Nanobody variants against a bacterial urease accessory protein

The target is a bacterial urease accessory protein, or possibly one domain of it, with the sequence: MGGDNLSATFSPELADLTIYVIDVAEGEKIPRKGGPGITHSDLLVINKIDLAPYVGASLEVMEADTAKMRPVKPYVFTNLKEKVGLETIIDFIIDKGMLRR

The starting binder is a nanobody with the sequence: QVQLVESGGGLVQPGGSLRLSCAASGFTFISYRMNWVRQPPGKGLEWVSGIEAISKTATYADSVEGRFTIIRDNDKKMVYLQMTSLKTEDTAVYYCARERLGFRPGNIDNLDVEGQGTQVTVSS

Folding the sequences together gives this model.
């Protein structure tokens, strides 16, 4: 089981944004197992989607499990090494930071 | 810059079929759920259909279920709406919409309607 927490604060009045990053190569079942990063982070990033066929992970299953665990919280499938979805994460941070000013 | 370009509308008789297309650019397409919304003459926007980015699980408004099919092609960054058994009440401007992150899925208030839309007219 793996995952990383990231937090960002945009001004003294802002609440922290928690971005939790998991790696497809660490296992298909990570979203369904839950945990605070999966259920409570402000954004869940499911990274290294290009590795799914090599480790036998189904992105469709991961998305379905993620949607169940995060019915109102966002997630994004990315390949950050190749910058796929990076702008989406940046836009999310800016959008949520702007709202908290 | 986010761009959504709708096409494929036209005039069709009741019972006819039509396929709408939406070309997306300027954003990471696989990061977002995509939707079709429509605006009937003299009315506000109403949600028509939505599709998940990866699983491509589709949902539909009751008024169109069984007649419309939403399709996405992630390689080409396209969304389609295949419409069959068209009725006069389907007459509207149809818009492709990107779903904003951090908000409830399928809620029309959370949809980015960026394009000019495409007119569908169903008339005898």
């Amino acid at each position: 089981m793996g995952g990383d927490n990231l937090s960002a604060t945009f001004s003294p009045e802002l609440a922290d944004l928690t971005i939790y990053v998991i790696d497809v190569a660490e296992g298909e079942k990570i979203p369904r197992k839950g945990g605070p990063g999966i259920t409570h982070s402000d954004l869940l990033v499911i990274n290294k989607i290009d590795l799914a066929p090599y480790v036998g992970a189904s992105l469709e299953v991961m998305e379905a499990d993620t949607a169940k665990m995060r019915p109102v919280k966002p997630y994004v499938f990315t390949n950050l090494k190749e910058k796929v979805g990076l702008e989406t994460i940046i836009d999310f941070i800016i959008d949520k930071g702007m709202l908290r000013r | 810059q986010v761009q959504l370009v709708e096409s494929g509308g036209g005039l069709v008789q009741p019972g006819g079929s039509l396929r709408l297309s939406c070309a997306a650019s300027g954003f990471t397409f696989i990061s977002y759920r995509m939707n079709w919304v429509r605006q009937p003459p003299g009315k506000g926007l109403e949600w028509v259909s939505g599709i998940e980015a990866i699983s491509k699980t589709a949902t539909y408004a009751d008024s169109v279920e069984g007649r419309f099919t939403i399709i996405r092609d992630n390689d080409k960054k396209m969304v389609y709406l295949q419409m069959t058994s068209l009725k006069t009440e389907d007459t509207a401007v149809y818009y492709c919409a990107r779903e904003r992150l951090g908000f409830r899925p399928g809620n029309i208030d959370n949809l980015d309607v960026e394009g000019q839309g495409t007119q569908v007219t169903v008339s005898s």

Numbering is sequential along each chain and follows no antibody scheme. The target site combines helical residues, including L59, E60, E63, T88, F92 and D95, with strand residues L43 and Y75 to F77 and loops carrying V72, P74, V84 and G85. The nanobody faces it with its three complementarity-determining loops, CDR1 to CDR3. All structures and binding effects described here are computed estimates that await experimental confirmation. Each trial modifies the current lead, meaning the best design so far, and is judged against it.

Trial 1 applies T28N/I54V to the starting design. T28 in CDR1 hydrogen-bonds to target G85 and E87, while I54 in CDR2 rests against target L59, E60, E63 and F77. The variant gives a large loss in predicted affinity. No reliable binding pose emerges, so contacts cannot explain the result.

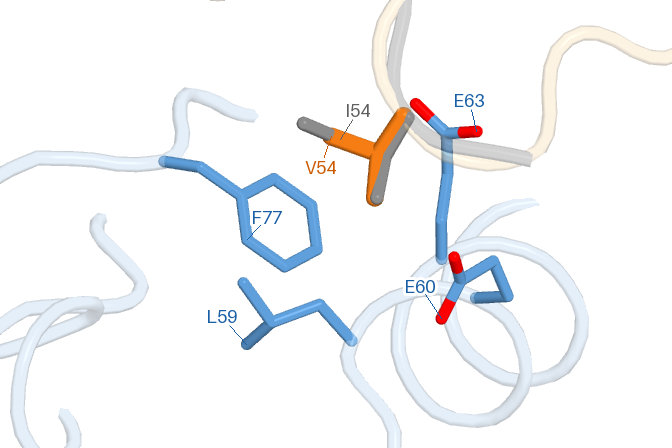
I54V overlaid on the earlier pose, with the old side chain gray, the new one orange, and target L59, E60, E63 and F77 blue. Each close-up shows one of several predicted models, with close polar atoms joined by dashes; the discussion ignores those that don't recur across predictions.

Trial 2 makes A53S/I54Y, changing the same isoleucine and an alanine that grazes target E63. The predicted effect on binding is strongly positive, and this variant becomes the current lead. The S53 backbone hydrogen-bonds to E63, Y54 lies against target L59, E63 and F77, and binder S55 and L101 reach target A64 and L43, respectively. An aromatic ring may fill the hydrophobic patch at L59 and F77 better, although neither substitution is tested alone.

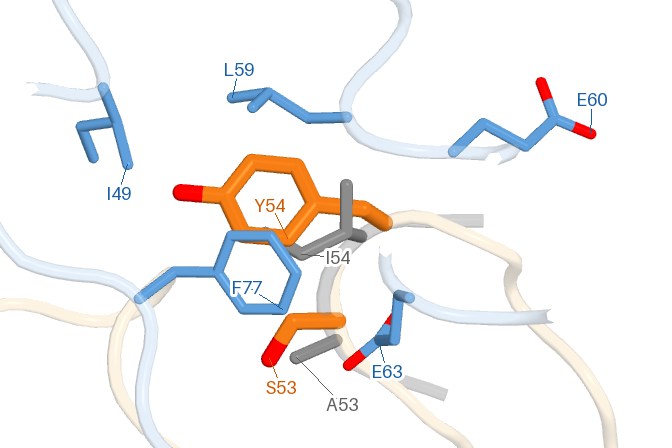
A53S/I54Y with target L59, E60, E63 and F77.

Trial 3 introduces S55K/R104W. Binder S55 hydrogen-bonds to target E63, and R104 in CDR3 shares a backbone hydrogen bond with target V72. Predicted affinity declines sharply from the current lead. Without a dependable pose, the structural cause remains open.

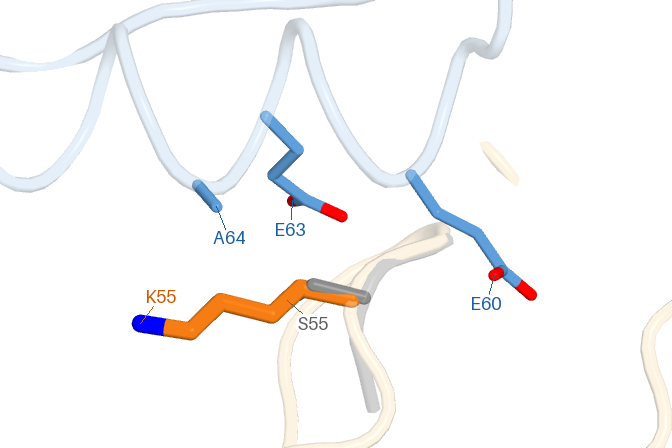
S55K with target E60, E63 and A64.

Trial 4 examines R100H/R104Y, replacing the arginine that forms a salt bridge with target D95 and the one bonded to target V72. Modelled binding is greatly diminished. H100 has no stable partner, Y104 touches V72 without the backbone bond, and binder F103 leaves target F92. The missing polar links are a plausible cause, histidine being shorter than arginine and mostly uncharged.

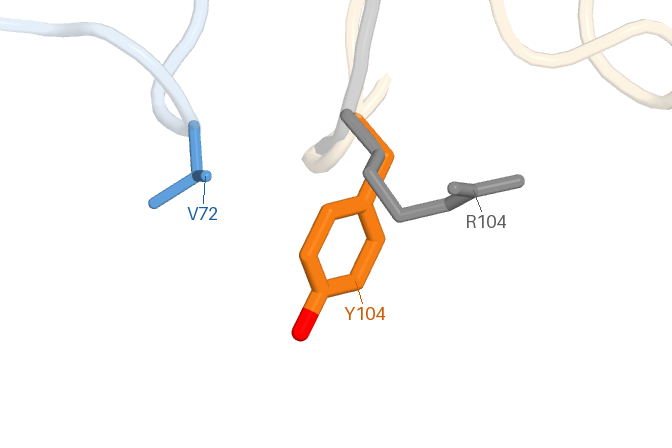
R104Y with target V72.

Trial 5 tests S31Y/L101F. Binder S31 skims target V84 and G85, whereas L101 nestles among target L43, P74, V76, T88 and F92. The result is a large loss in predicted affinity. The rings may be too bulky for these sites, but the pose is too uncertain to tell.

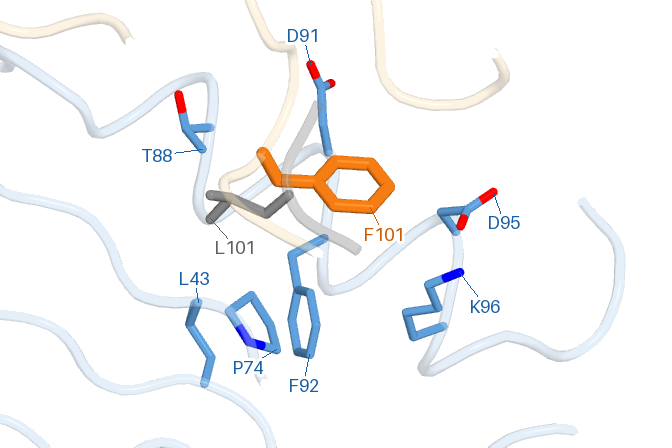
L101F with target L43, P74, T88 and F92.

In trial 6, S31T/N110G alters that serine again, along with an asparagine in marginal contact with target K96. The computed effect on binding is negative. T31 meets target G85 and hydrogen-bonds to T88, but G110 makes no lasting contact, and binder F103 loses target K73, P74 and F92. Glycine may loosen CDR3.

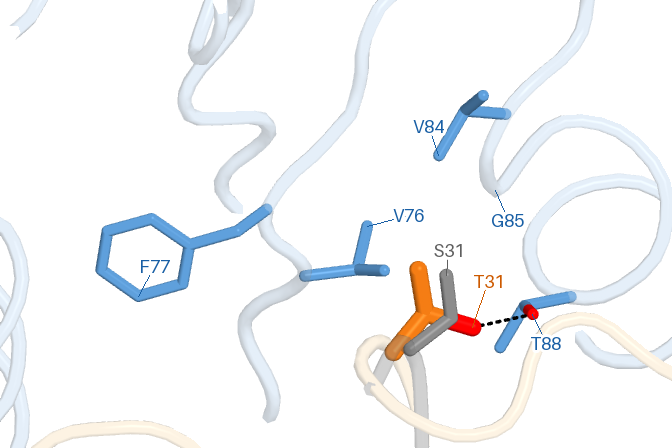
S31T with target V84, G85 and T88.

Trial 7 makes E52D/F103D. Binder E52 sits near the like-charged target E63, and F103 contacts target D42, K73, P74 and F92. Predicted affinity improves on the current lead, and both substitutions are carried forward. D52 remains close to E63, while D103 rests against target V72. A shorter acid at position 52 might ease repulsion, but the contacts do not clearly explain the gain.

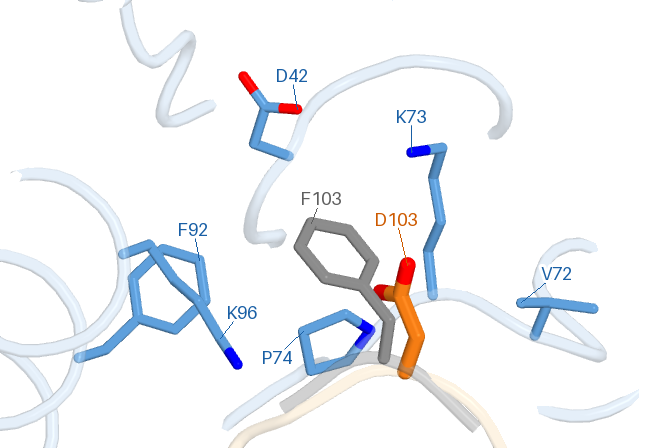
F103D with target D42, V72, K73, P74 and F92.

Trial 8 examines S53A/Y54V. Both outgoing residues bond to target E63 through their backbones, and the tyrosine covers target L59 and F77. Binding is predicted to be greatly diminished. A53 loses its bond and binder S55 leaves target A64, although V54 still reaches L59 and F77. Valine probably fills this patch too sparsely.

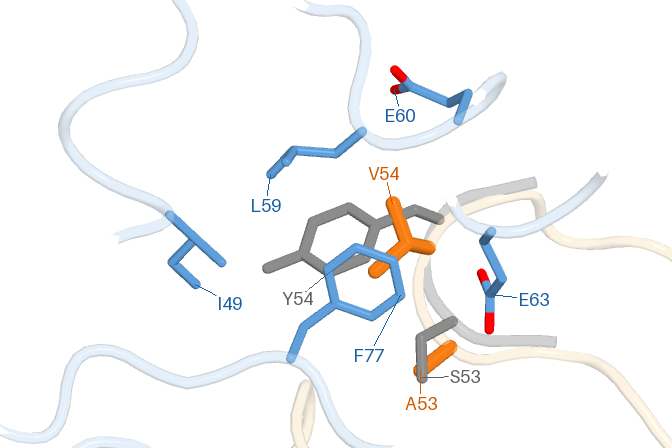
S53A/Y54V with target L59, E60, E63 and F77.

Trial 9, Y54W/P105V, replaces the tyrosine on that patch and a proline that brushes target P71 and V72. The variant shows a loss in predicted affinity. W54 retains the tyrosine's partners, and V105 remains peripheral. These contacts offer little explanation, though tryptophan may be oversized or proline may help shape CDR3.

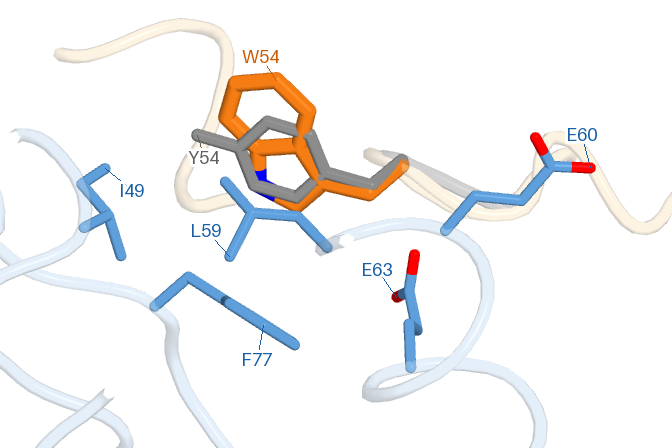
Y54W with target L59, E63 and F77.

Trial 10 introduces S31F/R104L, where S31 now touches target T88 and R104 holds its backbone bond to target V72. The predicted effect is strongly negative. F31 reaches target F77, V84 and G85, but binder Y32 loses target T88. L104 touches V72 without the bond, and binder D103 loses its V72 contact. Either substitution could be displacing its loop.

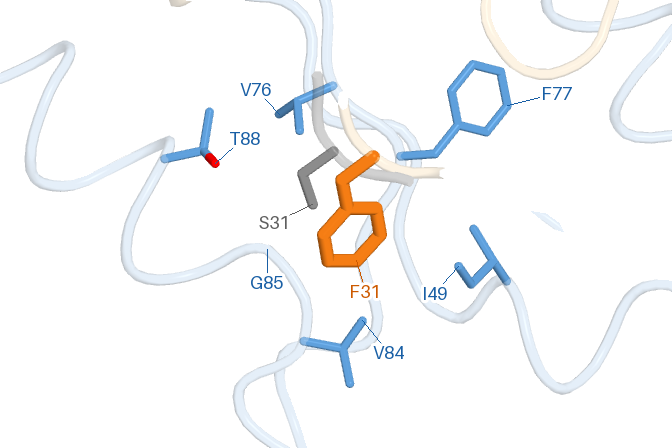
S31F with target F77, V84, G85 and T88.

Trial 11 tests K56G/D103F. Binder K56 only grazes target E63, and D103 lies against target V72. Computed affinity declines from the current lead. F103 contacts target D42, F92 and K96, while binder R104 loses its bond to V72. Together with trial 7, this suggests that aspartate suits the loop better, though K56G may contribute.

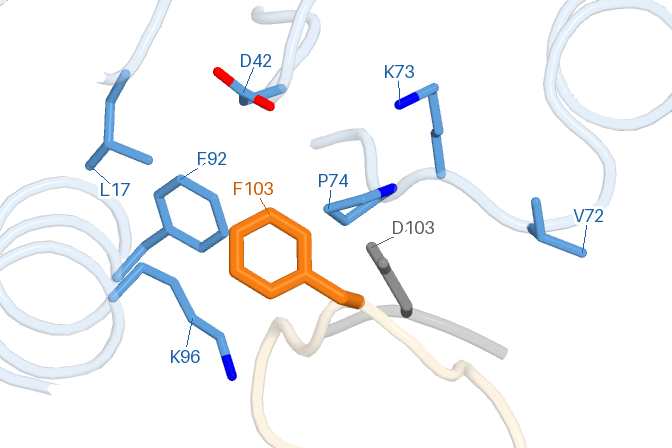
D103F with target D42, V72, F92 and K96.

Trial 12 examines D52H/G102Y. Binder D52 adjoins target E63, and G102 lightly touches target V72, P74 and K96. Modelled binding is much diminished. H52 removes the like-charge pairing and Y102 meets target Y75, but binder L101 loses target L43 and V76. A ring in place of glycine may lever the neighbouring leucine out of position.

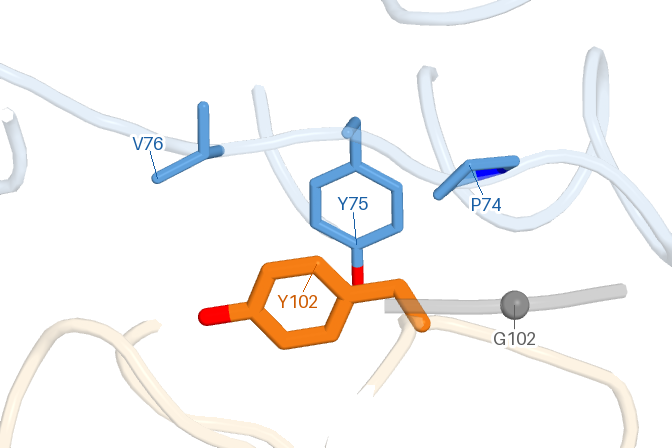
G102Y with target P74, Y75 and V76, the old binder overlaid on the new pose.

Trial 13, S53A/Y54I, returns to the starting residues at the positions facing target E63, L59 and F77. It gives a loss in predicted affinity. A53 again lacks the bond to E63, while I54 contacts the same residues as valine did. This variant differs from that of trial 8 only at position 54, so its milder loss favors isoleucine over valine, probably through fuller packing.

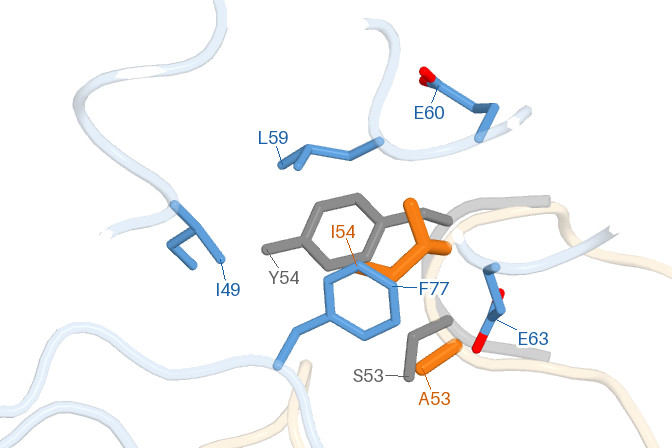
S53A/Y54I with target L59, E60, E63 and F77.

Trial 14 makes S31F/L101W, changing the serine beside target T88 and the leucine among target L43, V76 and F92. The expected effect on binding is strongly negative. F31 touches target I49 and V84, and binder Y32 again loses T88. W101 gives up L43 and V76 for the charged target residues D91, D95 and K96, suggesting that it cannot fit where leucine sits.

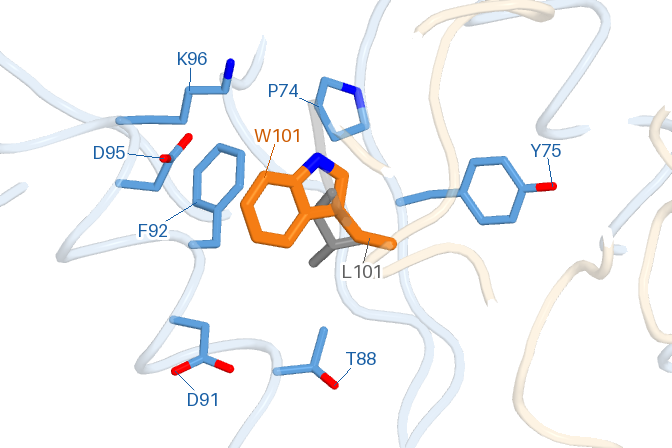
L101W with target P74, T88, D91, F92, D95 and K96.

Trial 15 applies D52H/G102V to the aspartate beside target E63 and the glycine near target K96. Predicted affinity falls below that of the current lead. H52 contacts E63 and V102 contacts K96, but binder L101 again loses target L43 and V76. Valine is less costly here than tyrosine in trial 12, though the shared histidine's role is unresolved.

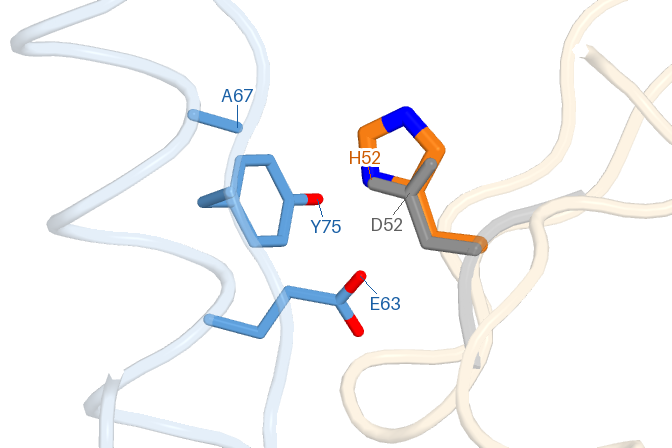
D52H with target E63, A67 and Y75.

Trial 16 examines Y54F/L101K, altering the ring on target L59 and F77 and the leucine in its hydrophobic site. Predicted binding is essentially unaffected. F54 keeps the tyrosine's contacts, suggesting that the hydroxyl is dispensable. K101 loses target L43 and F92 but retains P74, V76 and T88, and its new hydrogen bond to the target Y75 backbone may compensate. Neither substitution is carried forward.

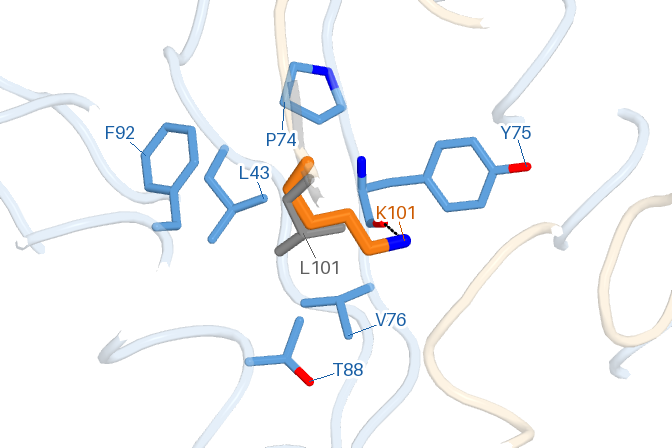
L101K with target P74, Y75, V76 and T88.

Trial 17 tests Y54V/S55T, replacing the same ring and a serine that contacts target E60, E63 and A64. The variant gives a large loss in predicted affinity. V54 still touches target L59 and F77, and T55 adds a hydrogen bond to E63 but loses A64. Binder S53 also loses its bond to E63. Underfilling by valine is again a likely contributor.

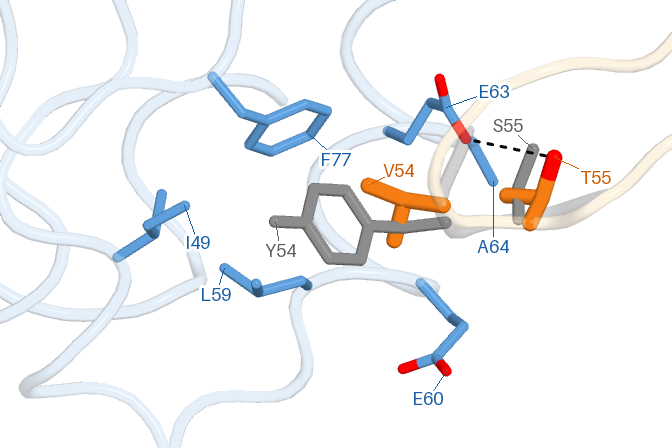
Y54V/S55T with target L59, E60, E63, A64 and F77.

Trial 18 introduces Y32S/P105M. Binder Y32 leans on target T88 and hydrogen-bonds to it, while P105 skims target P71 and V72. The computed effect is negative. M105 settles against V72, but S32 has no persistent contact, probably because it is too short to reach T88.

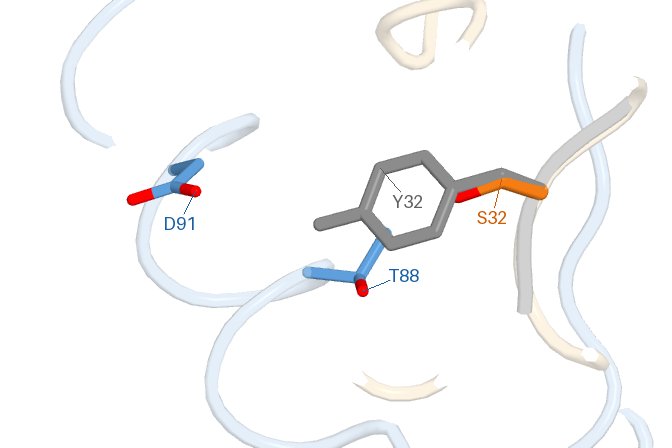
Y32S with target T88 and D91.

Trial 19 makes S31I/D52N, at the serine touching target T88 and the aspartate beside target E63. Predicted affinity improves on the current lead, and both substitutions are kept. I31 lies against target F77 and V84, and N52 contacts E63 without a like charge. Binder L101 adds target I89 and binder R100 forms a salt bridge with target D95, although Y32 loses its hydrogen bond. Added hydrophobic contact and relieved repulsion may both contribute.

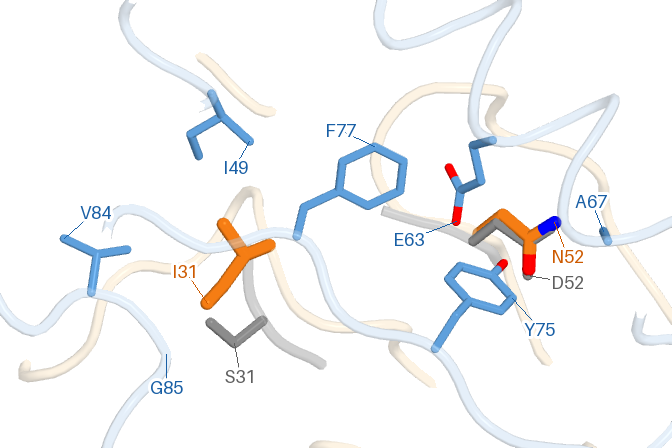
S31I/D52N with target E63, Y75, F77 and V84.

This variant is the best overall. It differs from the start by S31I/E52N/A53S/I54Y/F103D, has a confidently modelled interface, and is predicted to bind far better. Its sequence is: QVQLVESGGGLVQPGGSLRLSCAASGFTFIIYRMNWVRQPPGKGLEWVSGINSYSKTATYADSVEGRFTIIRDNDKKMVYLQMTSLKTEDTAVYYCARERLGDRPGNIDNLDVEGQGTQVTVSS

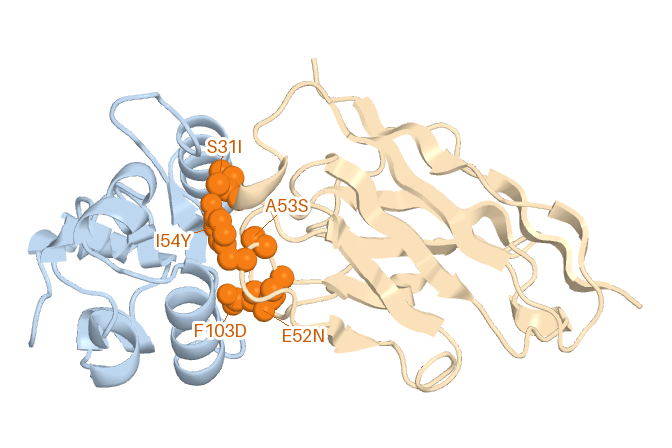
The final complex, with the target pale blue, the binder pale orange, and side chains that differ from the start as orange spheres.

The predictions favor a binder anchored on two hydrophobic patches. Binder position 54 covers target L59 and F77, preferably with tyrosine or perhaps phenylalanine. Binder L101 fills the site around target L43, V76, I89 and F92, where flexible lysine also appears tolerated. In CDR1, the favored pair is an aliphatic I31 against target F77 and V84, and Y32 against target T88.

Around these anchors, the predictions favor small, neutral polar residues (N52, S53 and S55) facing target E63, R100 paired with target D95, and D103 and R104 along target V72. They disfavor variants with valine at binder position 54, aromatic residues at 31 or 101, or replacements of G102 or R104. Because the substitutions come in pairs, most of these single-position preferences remain inferences.